How does a binder grip a surface where oily side chains lie among charged and polar ones? It has to cover the hydrophobic groups while leaving the others with water or a suitable partner. That is the problem posed by this mostly helical site on a type II toxin-antitoxin system RelE/ParE family toxin from Betaproteobacteria. The structures and binding effects described here all come from prediction, and none is measured.

The target sequence is: MKIQLLSTAFADIAEAQMFYEQQQKDLGVYFQDAIFADIDSLIVYAGVHSQFFGFYRALSKIFPYAIYYKVEAESVIVWHILDCRARPTHIKRMLKN

The starting binder, a nanobody, is: QVKLEESGGGSVQAGGSLRLSCAASGHTSGFRIMGWFRQVPGKEREGVARIYRTYGFAWYADSVRDRFTISQDNAKNTVYLQMNSLKLEDTAIYYCTLGREGGLFSSDEWDVWGQGTQVTVSS

Folding the sequences together gives this model.
């Protein structure tokens, strides 16, 4: 089982990281570490989460973010990492891309 | 037991570029992050850049953002720091680091350190 992130997921992390870092020094680093720990957990838990518009949706343990992923053959493909408080229409639009 | 060997330091004029390399040897599985710190004599070490080895995600200090790029070659257990548009204030000893988990840019959070390589920027 391999975990891969699409460039869209990397962009999501970078955007969120900058947002949190602007609020408090080192909060962006803390967000980054927490999110990658959540992503790492998919080695064990991929496929057990509820689905949302054709994607598995895993909730971050610490931050109000969700990890949207698909399982293809022996790989977990992370497409997006989005704020849980975002409007459903925004989430749908991001996941279409 | 893991060792880090830096190379690529030297002298360069302001505005120039240097590329640092750091090769890790030994059993590196379980170390998830590599990074670079720098130290001006008489001052505290400061974090410069870090990269998650598995995912390739990079983080940069504000003072070097857009000028420095960290990258890796996992086949060689090597991380690189491309330093462009160098300024006088970039003069420092640069240390490669290896850590089990991500943390703050505190030097306490990193498990393995190289010996350092000098970078000198002149006008």
């Amino acid at each position: 089982m391999k975990i891969q992130l699409l460039s869209t997921a990397f962009a999501d992390i970078a955007e969120a990281q900058m947002f949190y870092e602007q609020q408090q020094k080192d909060l962006g680093v803390y967000f980054q570490d927490a999110i990658f720990a959540d992503i790492d957990s998919l080695i064990v838990y991929a496929g057990v989460h509820s689905q949302f518009f054709g994607f598995y949706r895993a909730l971050s343990k610490i931050f109000p973010y969700a990890i949207y992923y698909k399982v293809e053959a022996e790989s977990v493909i992370v497409w997006h990492i989005l704020d849980c408080r975002a409007r459903p229409t925004h989430i749908k639009r991001m996941l279409k891309n | 037991q893991v060792k880090l060997e830096e190379s690529g330091g030297g002298s360069v004029q302001a505005g120039g570029s240097l590329r640092l390399s750091c090769a890790a040897s030994g059993h590196t599985s379980g170390f998830r992050i590599m990074g670079w710190f720098r130290q001006v004599p008489g001052k505290e070490r400061e974090g410069v850049a870090r990269i998650y080895r598995t995912y390739g995600f990079a983080w940069y200090a504000d003072s070097v953002r857009d000028r420095f790029t960290i990258s890796q070659d996992n086949a060689k257990n090597t991380v690189y720091l491309q330093m462009n548009s160098l300024k006088l204030e970039d003069t420092a000893i640069y240390y490669c680091t290896l850590g089990r988990e991500g943390g703050l840019f505190s030097s306490d959070e990193w498990d393995v350190w190289g010996q350092g390589t000098q970078v000198t920027v002149s006008s």

Numbering runs sequentially along each chain, with no antibody scheme. At the outset, the binder's CDR2 loop lays Y52, Y55, F57 and W59 against the target, while its R32 and R50 form salt bridges with target D40 and D33, respectively. Each candidate is compared with the baseline, the best design up to that point.

What happens with Y52->F and F57->L together in CDR2?

Prediction: The pair underperforms in silico, and no reliable binding arrangement emerges. In the baseline, Y52 hydrogen-bonds to target D33, and F57 rests against target F10, I13, Q32 and F36. One swap removes a hydroxyl and the other an aromatic ring, so either could be responsible. Neither is kept.

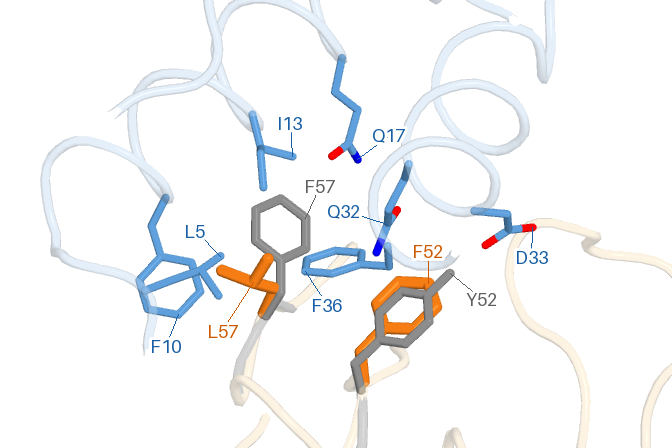
Y52->F and F57->L overlaid on the baseline pose near target F10, Q32, D33 and F36, with old side chains gray, new ones orange and target residues blue. Dashes in these pictures mark polar contacts in a single prediction; a bond that most other predictions lack is treated as absent in the text.

How does the binder respond to R32->K in CDR1 with L104->G in CDR3?

Prediction: The combination is computed to be favorable and becomes the baseline. K32 keeps the positive charge but here only grazes target D40. L104 merely brushes target D26 and V29, so glycine gives up little and may let the loop settle closer. Binder R50 gains contact with target V29, while Y52 loses its hydrogen bond to target D33. Neither swap can be credited alone.

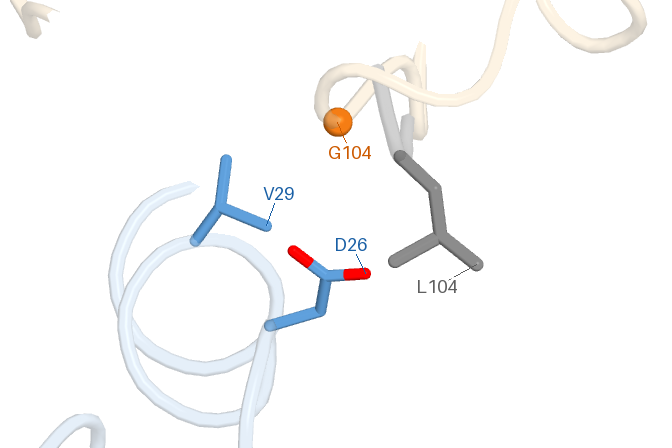
L104->G beside target D26 and V29.

What does Y55->R do in CDR2?

Prediction: The effect is strongly negative, with no dependable pose, and tyrosine stays. Y55 covers target I3, L5, F10, F36 and I39 while hydrogen-bonding to target D40. Arginine could pair with that acid, but a flexible, charged chain is probably a poor cover for the hydrophobic residues around it.

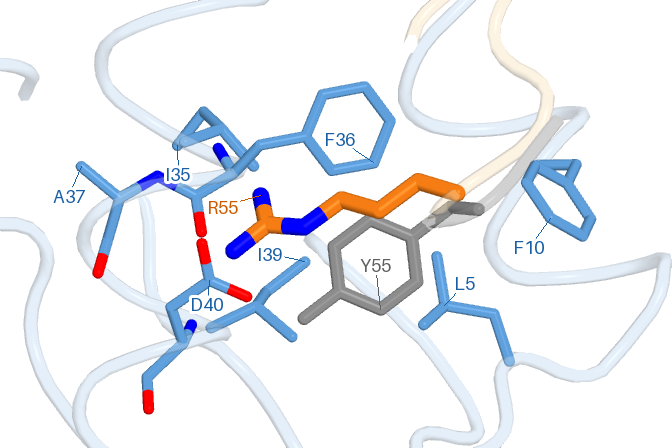
Y55->R overlaid on the baseline pose among target L5, F10, F36, I39 and D40.

What follows from F57->N, in the same loop?

Prediction: This candidate underperforms in silico and is dropped. F57 spans target F10, I13, A14, Q17, Q32 and F36, whereas asparagine reaches only F36. A small polar amide apparently cannot replace the broad nonpolar face of the ring.

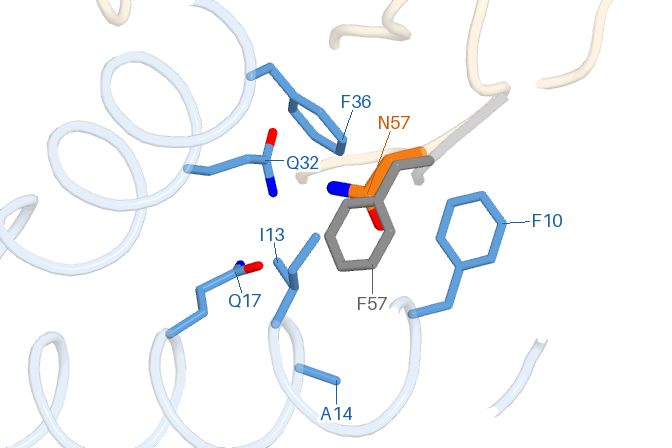
F57->N near target F10, I13, Q32 and F36.

Does E109->A in CDR3 make a difference?

Prediction: The swap is computed to be favorable and is carried forward. Neither side chain holds a steady contact with the target, so contacts do not explain the gain. Removing a negative charge may ease the approach to an acidic site, but that is conjecture.

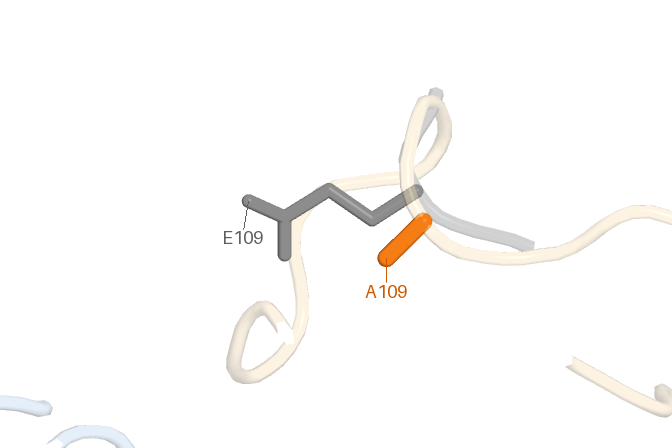
E109->A, with the earlier binder overlaid on the new pose and no target residue close enough to draw.

What about K32->W in CDR1 together with G103->K and G104->K in CDR3?

Prediction: The trio is computed to be highly unfavorable, yields no trustworthy pose and is discarded. In the current baseline, K32 forms a salt bridge with target D40, and both glycines hydrogen-bond to target D33 through their backbones. Tryptophan cannot supply that salt bridge, and the lysines may crowd the loop despite their complementary charge. The causes cannot be separated.

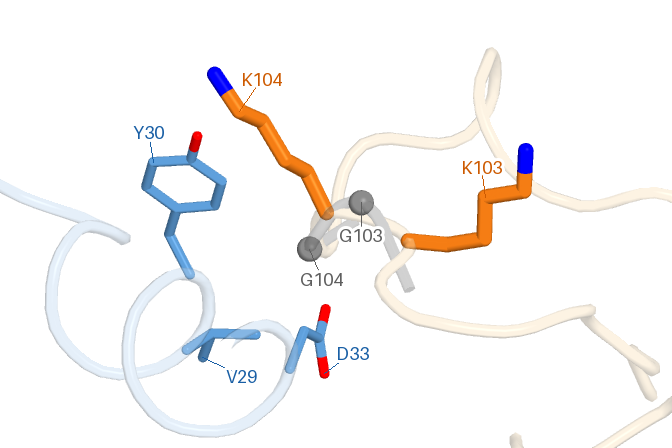
G103->K and G104->K near target V29, Y30 and D33.

How does Y55->R fare alongside the CDR3 swaps G102->W and F105->W?

Prediction: The effect is negative, so the baseline stands. The binder adopts a different pose, in which R55 forms a salt bridge with target D40 but retains only F36 from the hydrophobic patch. W102 reaches target F10, where glycine only skims target D33, and W105 loses phenylalanine's faint touch on target D26. The new contacts seem not to repay what is lost.

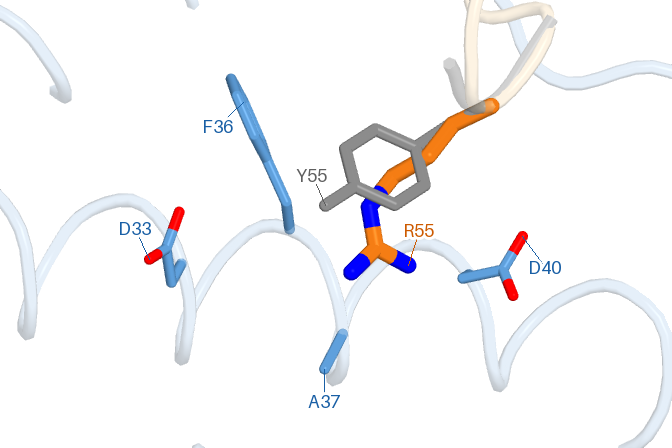
Y55->R near target D33, F36, A37 and D40, with the earlier binder overlaid on the new pose.

What comes of A58->P, between F57 and W59 in CDR2?

Prediction: Proline outperforms alanine in silico by a wide margin and joins the baseline. A58 hardly meets target Q32, while P58 hydrogen-bonds to it through the backbone. Binder W59 and framework R65 both gain contact with target M18. Proline restricts backbone motion, so it may hold this stretch in a shape that fits. The gain comes even though G103 loses its bond to target D33 and binder E101 moves near the like-charged target D40.

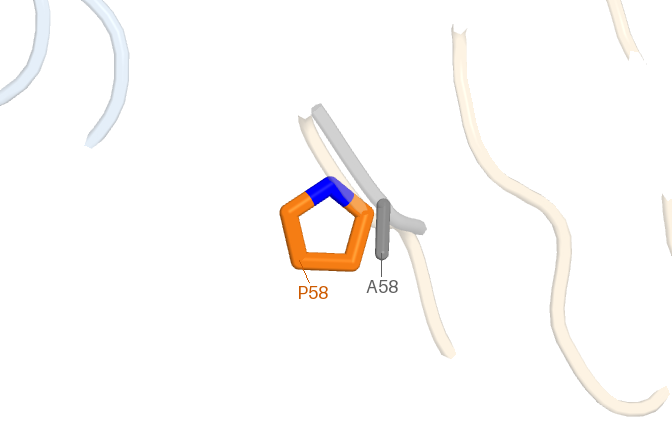
A58->P, with no target residue close enough to draw.

And M34->V in CDR1?

Prediction: The swap is computed to be unfavorable, and methionine remains. Neither residue steadily contacts the target. Elsewhere, Y55 gains target I39, G103 regains its bond to target D33, and E101 leaves target D40. These changes look helpful and do not explain the loss, which may arise from packing within the nanobody.

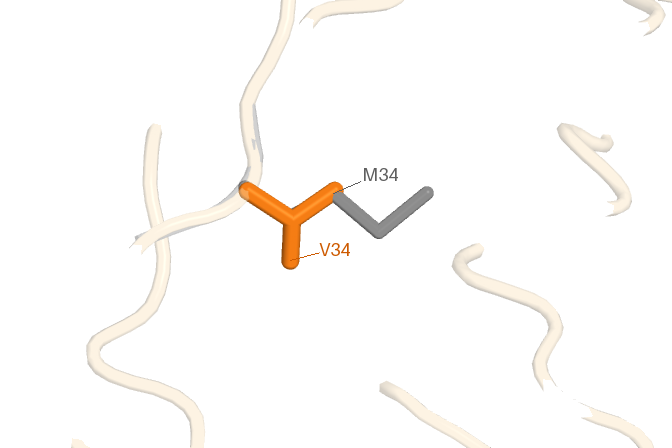
M34->V, with no target residue close enough to draw.

What is the effect of D108->S in CDR3?

Prediction: The effect is essentially neutral, and the swap is not adopted. Neither residue has a lasting target contact. Set beside E109->A, this suggests that removing negative charge from the loop is no general recipe.

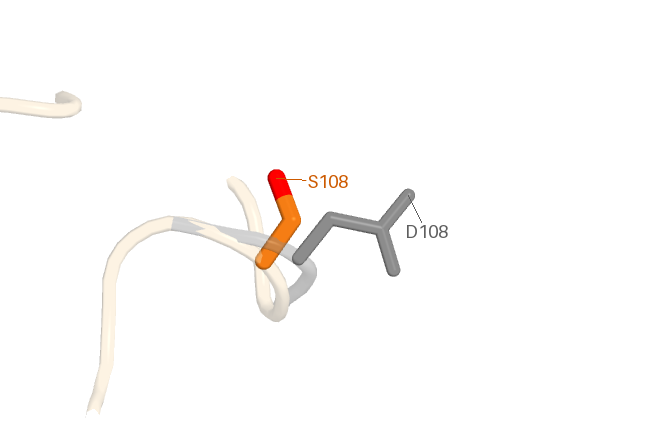
D108->S, with no target residue close enough to draw.

How do Y55->K in CDR2 and F105->I in CDR3 perform together?

Prediction: They underperform badly in silico, produce no convincing pose and are set aside. F105 only grazes target D26, whereas Y55 covers target L5, F10 and F36 and bonds to D40. Given the arginine results, lysine is the likelier cause, although this pair does not isolate it.

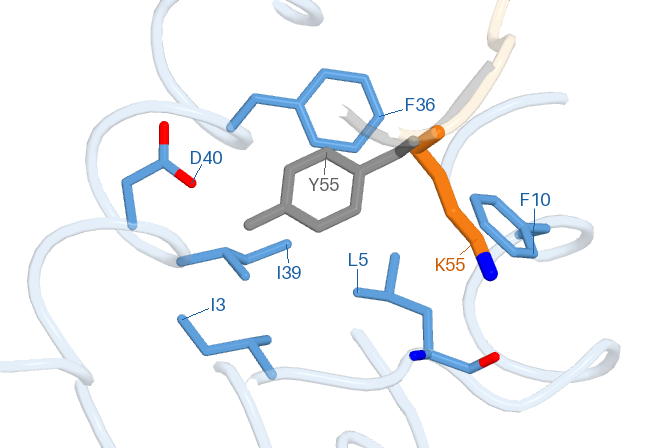
Y55->K overlaid on the baseline pose among target L5, F10, F36 and D40.

What does I33->L change in CDR1?

Prediction: The candidate is computed to be about level with the baseline, which is retained. Neither of these similar side chains engages the target steadily. G103 recovers its bond to target D33 and E101 moves away from target D40, without evident benefit.

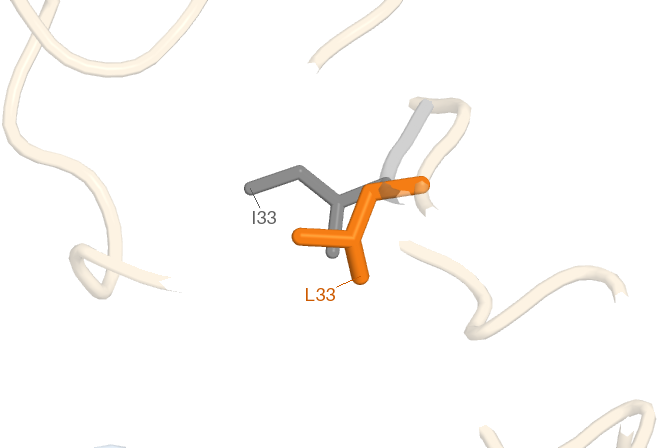
I33->L, with no target residue close enough to draw.

How does an acid behave in CDR2, with Y55->E?

Prediction: The effect is sharply negative, and the swap is rejected. Glutamate still touches target F10 and F36, but loses L5 and replaces the hydrogen bond to D40 with a like charge nearby. Binder Y52 shifts its hydrogen bond from target D40 to D33, and R65 loses target M18. With both charge signs faring poorly, position 55 appears to need an uncharged ring.

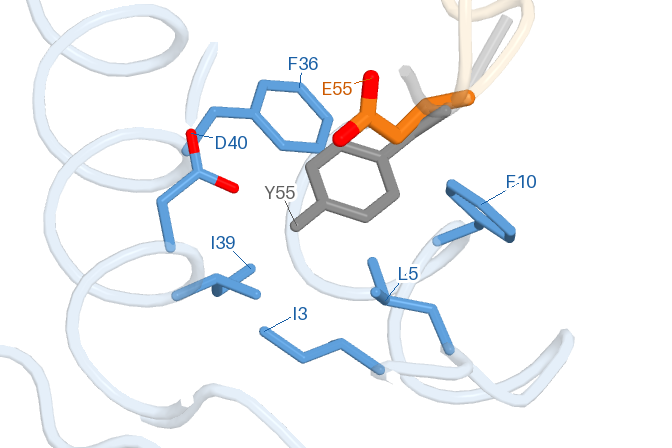
Y55->E among target L5, F10, F36 and D40.

What does Y52->E do in the same loop?

Prediction: It is computed to be very unfavorable and is not kept. In this baseline, Y52 lies against target F36 and hydrogen-bonds to target D40. Glutamate scarcely reaches F36 and is probably repelled by target D33 and D40. Binder W59 also loses target M18, and the backbone bond to target D33 passes from G104 to G103.

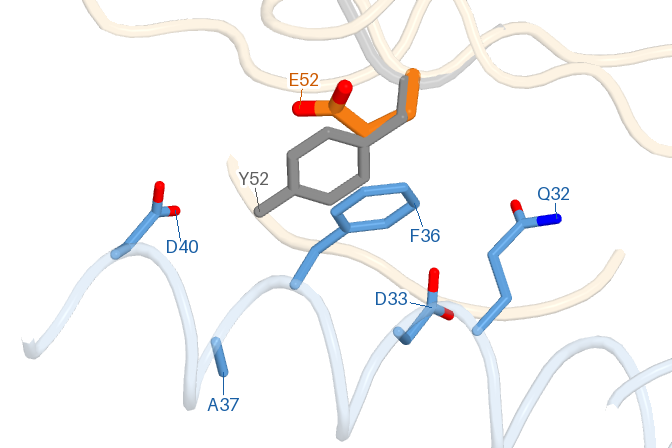
Y52->E near target D33, F36 and D40.

What results from G103->Y in CDR3?

Prediction: Tyrosine underperforms severely in silico, so glycine stays. G103 makes only slight contact with target D33, while the ring settles against target Y30, D33 and A34. However, P58 loses its bond to target Q32, and W59 and R65 both lose target M18. The added bulk seems to lever the binder away from more valuable contacts.

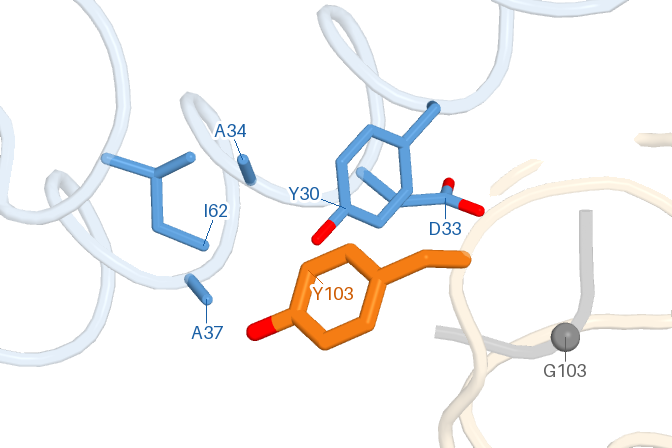
G103->Y near target Y30, D33 and A34, with the earlier binder overlaid on the new pose.

What happens when Y52->W in CDR2 accompanies G99->A and W110->Y in CDR3?

Prediction: The effect is positive, and all three swaps are kept. W52 retains target F36, adds packing against Q32 and D33, and hydrogen-bonds to D33 instead of D40. Its indole offers a wider surface along with a hydrogen-bond donor. Y55 gains target I39, G103 bonds to target D33 and E101 leaves target D40, though R50 loses target V29. Positions 99 and 110 have no steady target contact before or after, so W52 is a plausible but unproven source of the gain.

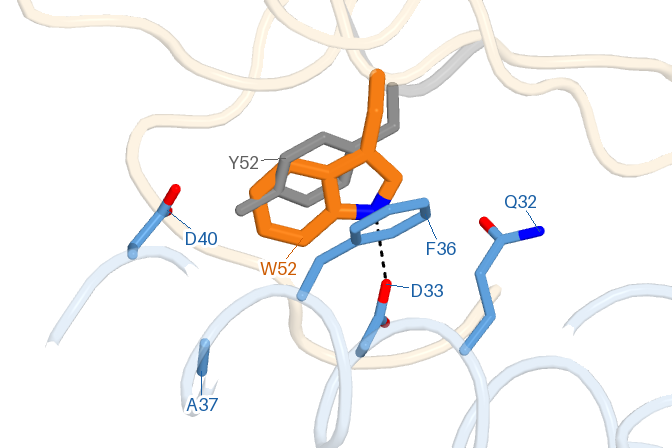
Y52->W near target Q32, D33, F36 and D40.

This candidate is the best overall, carrying R32->K, Y52->W, A58->P, G99->A, L104->G, E109->A and W110->Y. It is predicted to bind far better than the starting design, with a confidently modelled interface.

Its sequence is: QVKLEESGGGSVQAGGSLRLSCAASGHTSGFKIMGWFRQVPGKEREGVARIWRTYGFPWYADSVRDRFTISQDNAKNTVYLQMNSLKLEDTAIYYCTLAREGGGFSSDAYDVWGQGTQVTVSS

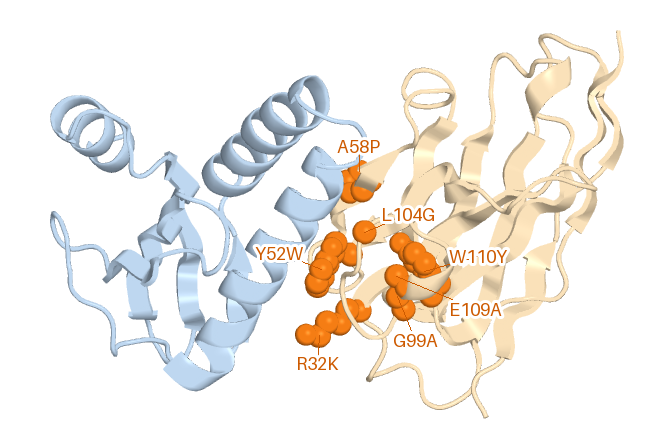
The whole final complex, with the target pale blue, the binder pale orange and side chains that differ from the start as orange spheres.

For this target, the predictions favor an aromatic CDR2 spread across the hydrophobic patch around target F10 and F36. Tyrosine at binder position 55 covers it while bonding to target D40, and phenylalanine at 57 extends the cover to target I13 and A14. Position 52 suits a ring that can donate a hydrogen bond. Proline at 58 gives the clearest gain from a single swap, beside W59, which reaches target Q17, M18 and V29.

Around that core, the favored design pairs K32 with target D40 and R50 with target D33, while glycines at 103 and 104 offer their backbones to target D33. The predictions argue against charge at 55, an acid at 52, a small polar residue at 57, bulk at 103 and valine at 34. An added contact is not expected to help if it displaces those made by CDR2.